Antibody Fv mutants against a DUF2384 domain-containing protein

The target is a DUF2384 domain-containing protein from an Omnitrophica bacterium: MTTAIELKNILHIKKDTDNPLNIFAVIQKGLTKSTALKVKDLLGLTLREFTPLLARSERTFERKKAGESFDPVMTERLIDLARVAVAGSKVFDGPGELKEWLREPNRALNNLRPVDVMNTHVGCGLVLDLLKRTQYGVYS

The starting Fv and first reference, with heavy (HC) and light (LC) chains each numbered sequentially: VH: EVQLVESGGGLVQPGGSLRLSCAASGFTFSDAMMTWVRQAPGKGLEWVSYISSRGSKIYYADSVKGRFTISRDNSKNTLYLQMNSLRAEDTAVYYCARARKSLFTLYFSVWGQGTLVTVSS VL: DIQMTQSPSSLSASVGDRVTITCQASQDIGKNLNWYQQKPGKAPKLLIYDADGLYTGVPSRFSGSGSGTDFTFTISSLQPEDIATYYCQQSLGGTITFGQGTKVEIK

Co-folded model of the target and the binder:
């Protein structure tokens, strides 16, 4: 049985994640380091690959306690990455398949790797669009 | 070195069964999508079956549904094809291959050498 | 069920010639089309993916084009090592089908 990954479960909320006010509330509350590590694992990334995507050094990230909340800027970055993980789970069977795809140069990204453009909101948007198109498998 | 090595082919009578194996090395097998493709002697390629890396998605060609079962053991880096109720038209070289998703396609990037299955009285 | 029809079934050409093979899908498949080369006694090799994408390590004399139902595979200057059978393949809709193949020989 395939278990789908849902954004609301990653964010630990019961409310509709398509409503931007609910996402805003998550940003204001802040996500925790433990949630960030779950997103890292869902993407199949090493810590060295993951922390640059948060616009923070590995050292700054490691100083956070497991239960401490991130500021709104970092939380917003985490939500972008969580959306990529959710989209990836619809295309791929687990983090292993997704991590291979994220690390492979992609012709639609001018031969950049998806993981290398995910350090920006715009880049995560590009990766999300690619995953959506790959999910359909036929439409350009 | 990335390698796929099929085994288990042979001669079998109609109605019989065989189990094919595909041993994988040189890559992380548990992360890979896998497929079986067959080729009857002197004929073209025919897709047989597909399995996702953890087995949550499995597909079969109509010609083999209900008779063939694809499976994998990620702890042994091995892909399997259980073939039951074999028919003469199942006679072919069976290839395993690593499948990958691109923007528009599922493509088969690495292939084994094939194993011959002959179904004959 | 999507049928893939290749033309021609076989061809002979001289070294240096431009070779063109076509593949026609029974319905619109966008760019969901790959091309493979198979030499006698060997497993197939991927050459072109997504209709027109050259796979890593494949010589640039190989190319693909097309969208929808009509696709073309081209060898710009045929070499002796290009003797093979070429297959198109689609993966739309949960089924995967190959064309019947085109055998390419040197005169």
């Amino acid at each position: 049985m395939t278990t789908a990954i849902e954004l609301k479960n990653i964010l630990h909320i019961k409310k509709d994640t398509d409503n931007p006010l609910n996402i805003f509330a998550v940003i204001q509350k802040g996500l925790t380091k433990s949630t960030a590590l779950k997103v890292k694992d869902l993407l199949g990334l090493t810590l060295r690959e993951f922390t640059p995507l948060l616009a923070r050094s590995e050292r700054t990230f490691e100083r956070k306690k497991a239960g401490e909340s991130f500021d709104p800027v970092m939380t917003e970055r985490l939500i972008d990455l969580a959306r990529v993980a959710v989209a990836g789970s619809k295309v791929f069977d687990g983090p292993g398949e997704l991590k291979e795809w994220l690390r492979e140069p992609n012709r639609a990204l001018n031969n950049l790797r998806p993981v290398d453009v995910m350090n920006t909101h715009v880049g995560c948007g590009l990766v999300l669009d690619l995953l959506k198109r790959t999910q359909y498998g036929v439409y350009s | 070195e990335v390698q796929l090595v099929e085994s288990g082919g042979g001669l079998v009578q109609p109605g019989g069964s065989l189990r094919l194996s595909c041993a994988a090395s040189g890559f992380t097998f548990s992360d890979a999508m896998m497929t079986w493709v067959r080729q009857a002697p002197g004929k073209g390629l025919e897709w047989v079956s597909y399995i996702s890396s953890r087995g949550s998605k499995i597909y079969y060609a109509d010609s083999v549904k209900g008779r063939f079962t694809i499976s994998r053991d990620n702890s042994k880096n091995t892909l399997y094809l259980q073939m039951n109720s074999l028919r003469a038209e199942d006679t072919a070289v069976y290839y395993c291959a690593r499948a990958r998703k691109s923007l528009f396609t599922l493509y088969f990037s690495v292939w084994g050498q094939g194993t011959l299955v002959t179904v004959s009285s | 069920d999507i049928q893939m029809t290749q033309s021609p079934s076989s061809l002979s050409a001289s070294v240096g010639d431009r070779v063109t093979i076509t593949c026609q899908a029974s319905q619109d498949i966008g760019k969901n089309l790959n091309w493979y080369q198979q030499k006698p006694g060997k497993a197939p090799k991927l050459l072109i993916y997504d209709a027109d994408g050259l796979y890593t390590g494949v010589p640039s004399r190989f190319s693909g084009s097309g969208s929808g139902t009509d696709f073309t595979f081209t060898i710009s200057s045929l070499q002796p090592e290009d003797i093979a059978t070429y297959y198109c393949q689609q993966s739309l809709g949960g089924t995967i089908t190959f064309g019947q193949g085109t055998k390419v020989e040197i005169k």

All structures and effects on binding here are a model's predictions, and none has been measured.

1. Given HC R100N/F104S, the model expects weaker binding. In CDR-H3, HC Asn100 cannot keep the arginine's salt bridge to target Glu104, a plausible cost. HC Ser104 rests against target Gly137, which the phenylalanine only grazes. Neither change is kept.

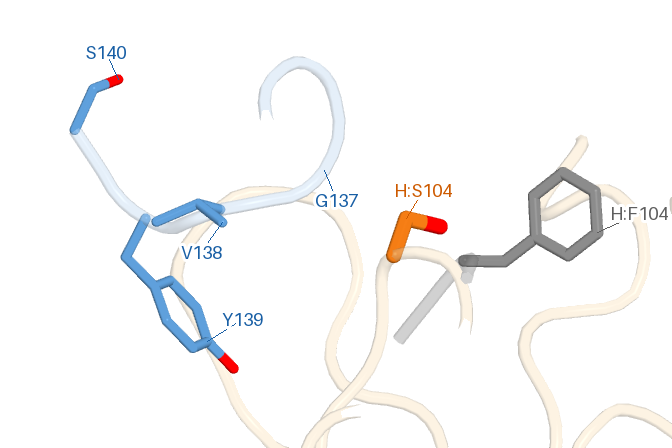
HC F104S near target Gly137 to Ser140, with the old side chain gray, the new one orange and target residues blue. Dashes in these pictures mark polar contacts in a single prediction; the description keeps to bonds found in a majority of the models.

2. Grafting HC K101Q/L103W and LC I29V onto the reference greatly loosens its predicted grip. HC Gln101 stays against target Phe92 but loses the lysine's hydrogen bond to the Val91 backbone. HC Trp103 extends from target Arg133 to Ala108 and Leu130, while LC position 29 makes no lasting contact either way. The contacts do not explain so large a drop.

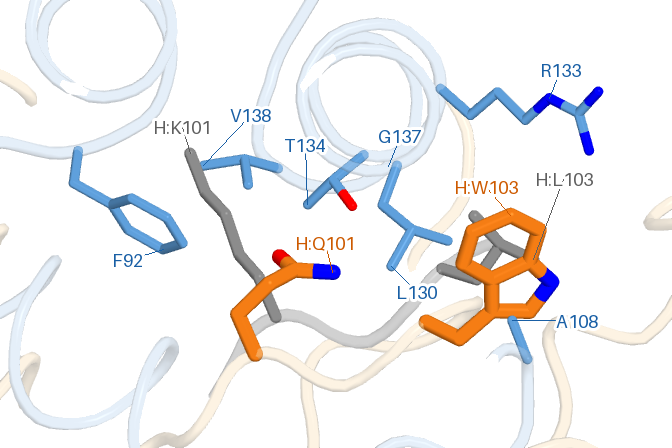
HC K101Q/L103W among target Phe92, Ala108, Leu130, Arg133 and Thr134.

3. For HC S52R/S53R, predicted affinity falls far below the reference. These CDR-H2 serines hydrogen-bond to target Asp93, and HC Ser53 also to target Glu97. The mutant cannot be placed reliably. Arginine complements the acids in charge but is probably too long for this close approach.

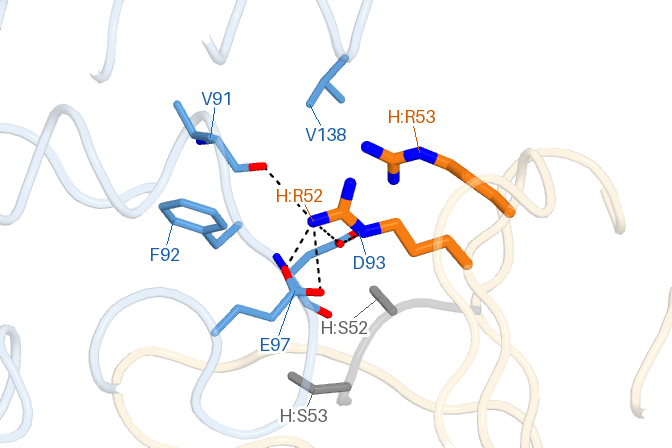
HC S52R/S53R beside target Asp93 and Glu97.

4. HC S52N with LC G53Y makes the modelled binder much less sticky, again with no dependable pose. Asparagine may crowd the site where HC Ser52 bonds to target Asp93. Tyrosine also adds bulk where LC Gly53 skims target Arg107, so either could be responsible.

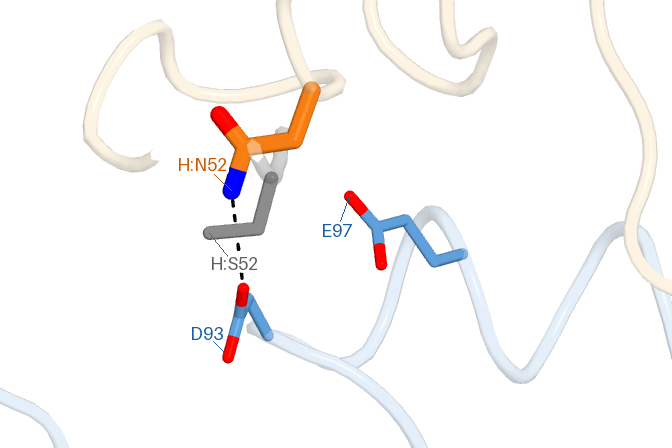
HC S52N beside target Asp93 and Glu97.

5. With HC S52K/R98K/Y107R included, the binder is expected to badly underperform the reference. HC Lys98 keeps the salt bridge to target Glu100, and HC Arg107 adds one to target Glu104. However, HC Lys52 trades the hydrogen bond to target Asp93 for one to the Val91 backbone, and HC Arg54 loses its Asp93 salt bridge. A new ion pair elsewhere apparently cannot offset this disturbance.

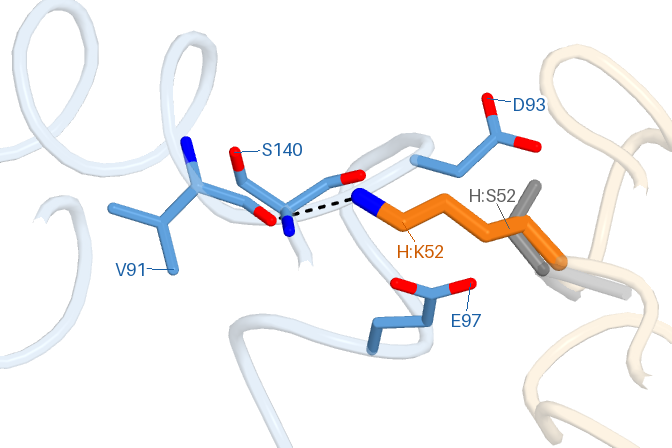
HC S52K near target Val91, Asp93 and Glu97.

6. Following HC S52D/F104G, the target is predicted to be bound far worse, and the pose is uncertain. HC Phe104 has little contact to lose. The likelier cause is a carboxylate at HC position 52 facing target Asp93, replacing a hydrogen bond with repulsion.

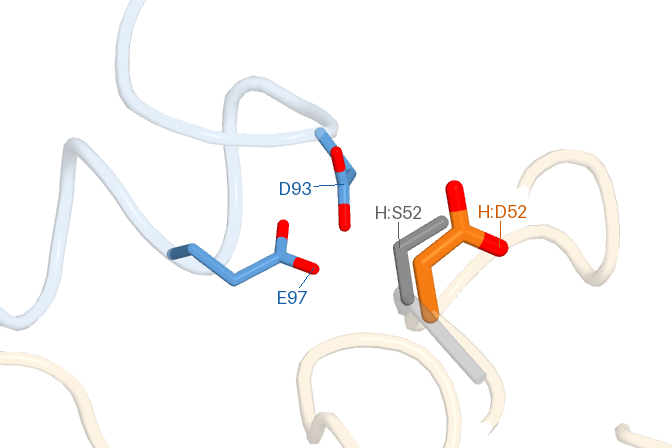
HC S52D beside target Asp93 and Glu97.

7. Given HC R100K/K101V, the model expects improved binding. HC Lys100 preserves the salt bridge to target Glu104. HC Val101 gives up the hydrogen bond to the target Val91 backbone, which HC Lys57 now supplies, and stays against target Phe92, where a compact nonpolar group may fit better. LC Leu92 also reaches target Gly137. This mutant becomes the reference.

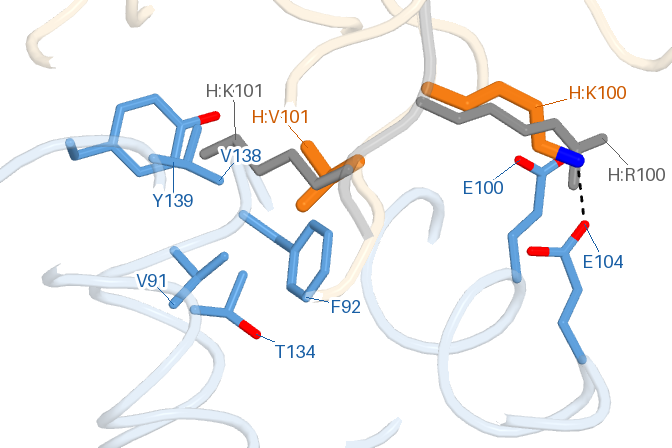
HC R100K/K101V near target Val91, Phe92, Glu100 and Glu104.

8. Adding HC S102L and LC G53D/G93R loosens the predicted grip. LC Asp53 gains a salt bridge to target Arg107, LC Arg93 touches target Ser140 and shifts its backbone bond from Val138 to Gly137, and HC position 102 stays marginal. HC Lys57 loses its bonds to the target Lys90 and Val91 backbone, which may outweigh the gains.

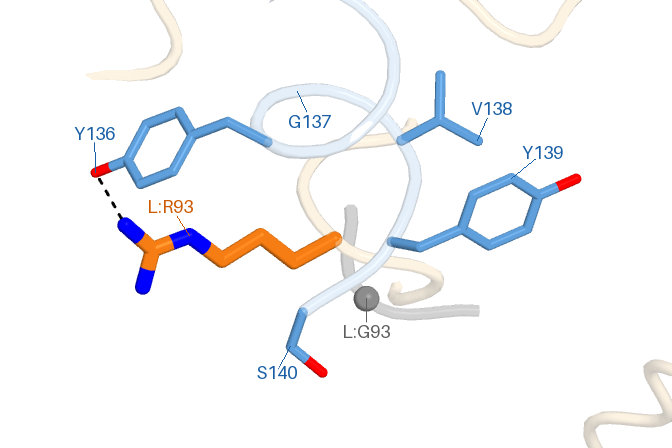
LC G93R beside target Tyr136 to Ser140.

9. For HC V101I/S102A, predicted affinity is about level with the reference. The longer HC Ile101 reaches target Tyr139 as well as Phe92, while HC Ala102, like the serine, only brushes target Thr134 and Val138. Both conservative changes seem tolerated, but neither is kept.

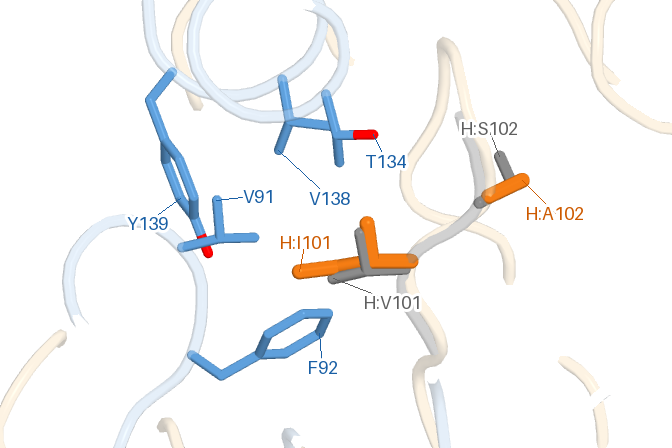
HC V101I/S102A near target Phe92, Thr134, Val138 and Tyr139.

10. HC D31H/F104G makes the modelled binder stickier. In CDR-H1, HC Asp31 pairs with target Lys99 but sits close to the like-charged Glu100. Histidine gives up that pair and hydrogen-bonds to Glu100, plausibly relieving repulsion, though HC Arg98 loses its bridge to the same residue. HC Gly104 sheds a barely used ring, and HC Val101 moves from target Phe92 to Thr134. Both changes enter the reference, their separate shares unknown.

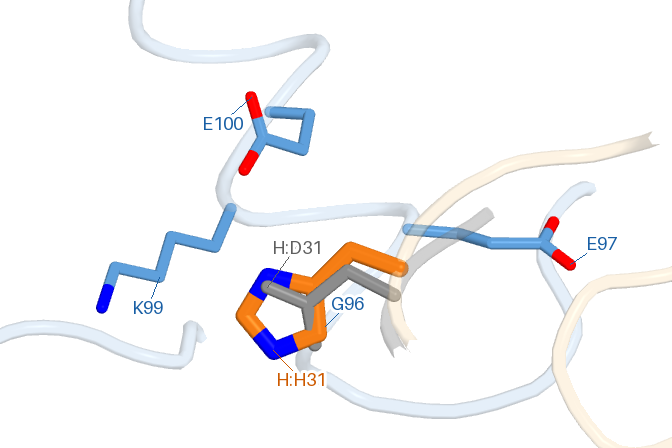
HC D31H near target Gly96, Lys99 and Glu100.

11. With HC G104D and LC Y49R included, the binder is expected to underperform the reference. HC Asp104 meets target Gly137 but finds no charged partner. In the framework, LC Arg49 exchanges the tyrosine's contact with target Arg107 for a salt bridge to Glu104 and a hydrogen bond to the Pro105 backbone. An unpaired acid or the lost aromatic contact could explain the decline.

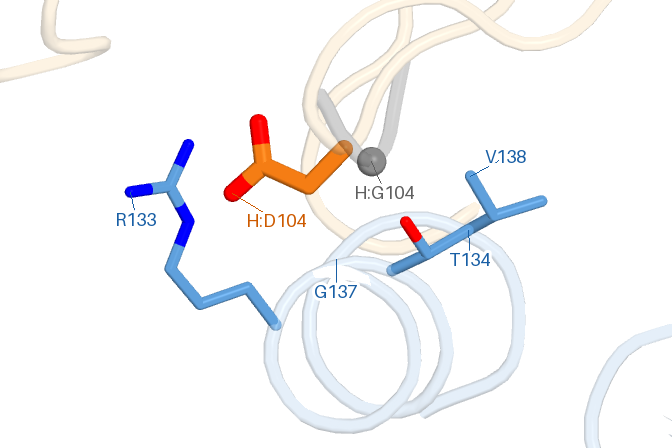
HC G104D near target Arg133, Thr134, Gly137 and Val138.

12. Following HC K57E/Y59E, the target is predicted to be bound far worse. Both original CDR-H2 residues lie against target Tyr139, and HC Lys57 hydrogen-bonds to it and to the target Val91 backbone. The glutamates lose nearly all of this. They cannot donate to a carbonyl, and probably also suffer from approaching an acidic patch.

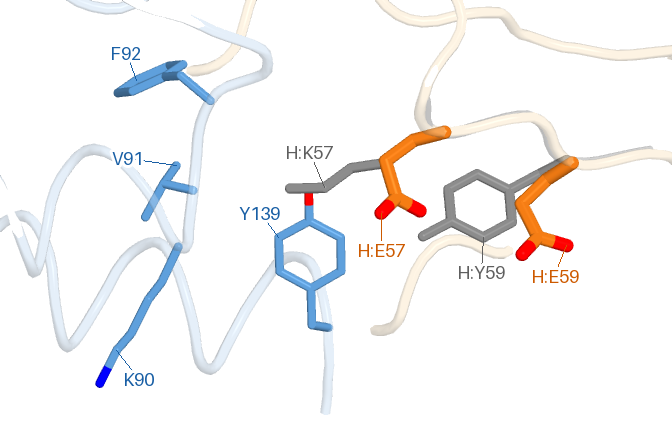
HC K57E/Y59E near target Val91 and Tyr139.

13. Given LC D52S/L92K/G93L, the model expects stronger binding. In CDR-L3, LC Leu93 adds nonpolar contact with target Val138 and Tyr139, which glycine cannot offer, and its backbone bond moves from Gly137 to Val138. LC Lys92 touches target Ser140 instead of Gly137. LC Ser52 replaces a salt bridge to target Arg107 with a hydrogen bond, and the HC Gly104 backbone now bonds to target Thr134. Better coverage of the target's C-terminus may explain the gain, and all three changes join the reference.

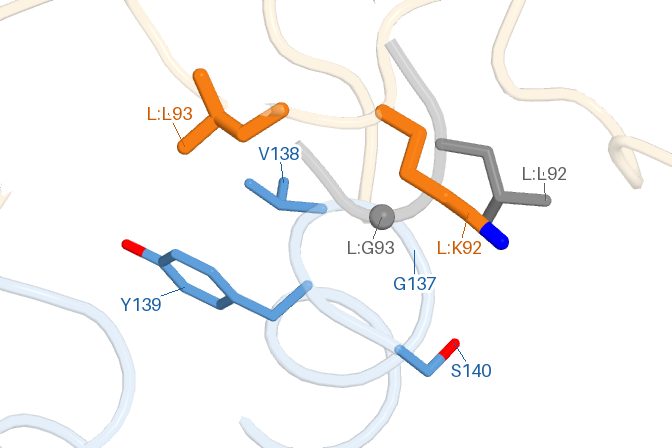
LC L92K/G93L beside target Gly137 to Ser140, with the old binder laid onto the new pose.

14. Grafting on HC S52T/L106G and LC S52G weakens the predicted grip. HC Thr52 keeps the hydrogen bond to target Asp93, LC Gly52 holds target Arg107 through its backbone, and HC Gly106 loses a faint contact with target Val138. Neighbouring contacts with target Val91 and Thr134 disappear, perhaps because the added methyl or the flexible glycines shift the loops.

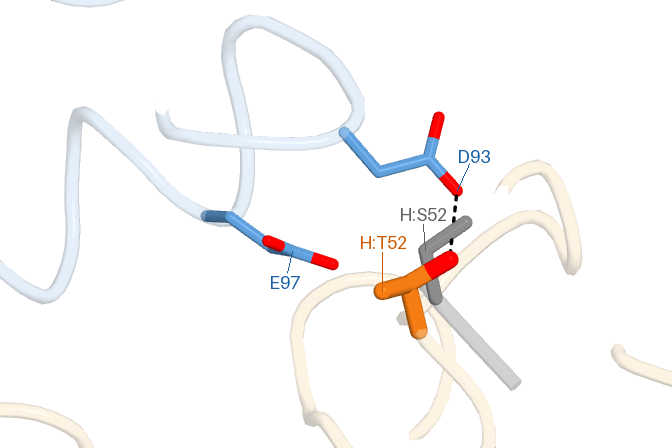
HC S52T beside target Asp93 and Glu97.

15. For HC S56N/K100Q and LC N32D, predicted affinity declines. HC Asn56 keeps its bonds to target Asp93 and adds one to Thr2, but neutral HC Gln100 loses the salt bridge to target Glu104, echoing mutant 1. LC position 32 drifts from target Gly137, and CDR-L3 loses its Ser140 contact and Val138 backbone bond. These losses probably dominate.

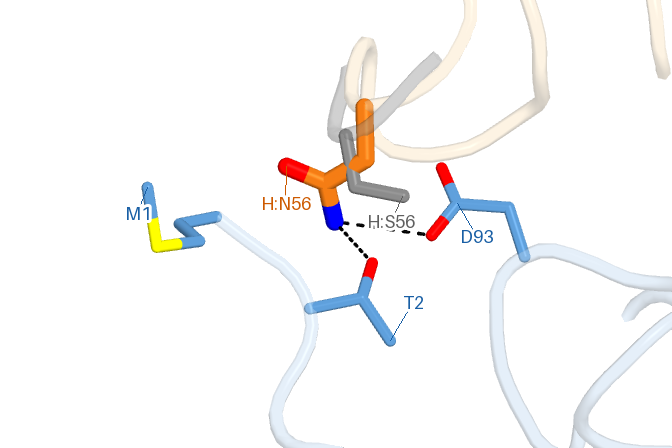
HC S56N near target Met1, Thr2 and Asp93.

16. HC S53N/R54W makes the modelled binder much less sticky. Both positions still touch target Asp93, but HC Asn53 loses the serine's bonds to target Glu97, and HC Trp54 cannot form the arginine's Asp93 salt bridge. Contact alone seems a poor substitute for satisfying these carboxylates.

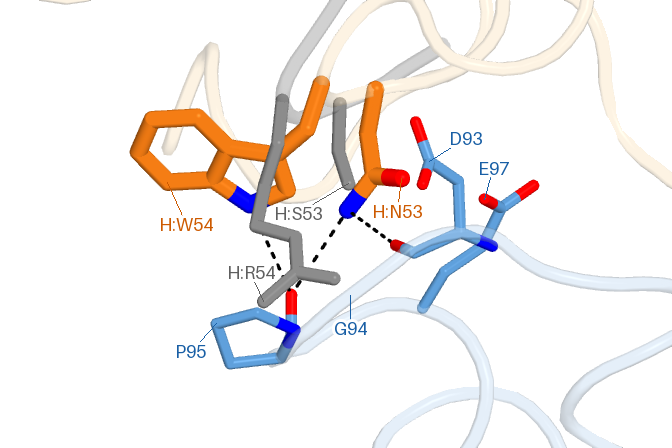
HC S53N/R54W beside target Asp93, Gly94, Pro95 and Glu97.

The best design is mutant 13, carrying HC D31H/R100K/K101V/F104G and LC D52S/L92K/G93L. It has a confidently modelled interface and is predicted to bind far better than the starting Fv: VH: EVQLVESGGGLVQPGGSLRLSCAASGFTFSHAMMTWVRQAPGKGLEWVSYISSRGSKIYYADSVKGRFTISRDNSKNTLYLQMNSLRAEDTAVYYCARAKVSLGTLYFSVWGQGTLVTVSS VL: DIQMTQSPSSLSASVGDRVTITCQASQDIGKNLNWYQQKPGKAPKLLIYDASGLYTGVPSRFSGSGSGTDFTFTISSLQPEDIATYYCQQSKLGTITFGQGTKVEIK

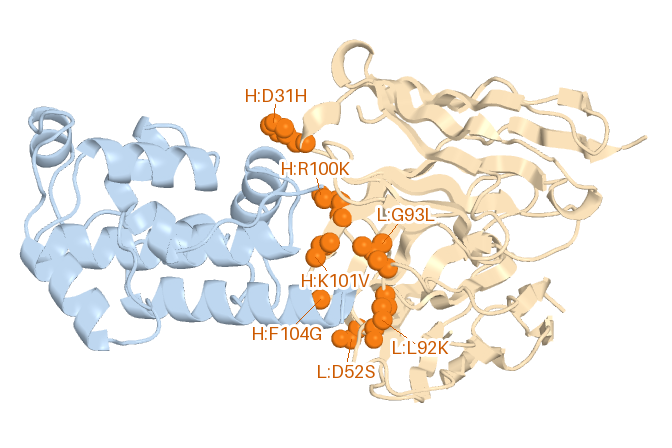
The final complex, with the target pale blue, the binder pale orange and side chains that differ from the start as orange spheres.

The predictions favor a binder built around target Asp93 and Glu97, with small hydroxyl groups at HC 52 and 53, arginine at HC 54, and backbone hydrogen bonds from HC 53 to 56. HC Lys57 and Tyr59 extend this anchor to target Val91 and Tyr139. Target Glu104 appears to want a cation at HC 100, and target Glu100 a hydrogen-bond donor such as histidine at HC 31. Valine or isoleucine suits HC 101, and glycine at HC 104 lies close to target Thr134. On the light chain, the favored design sets Leu93 against target Val138 and Tyr139, Lys92 against target Ser140, and Tyr49, Asp50 and Ser52 around target Arg107.

Because the changes come in groups, these preferences are inferences. The predictions argue against enlarging HC 52 or 53, putting acids at HC 52, 57 or 59, neutralizing HC 100, and adding peripheral salt bridges at the expense of the CDR-H2 hydrogen bonds.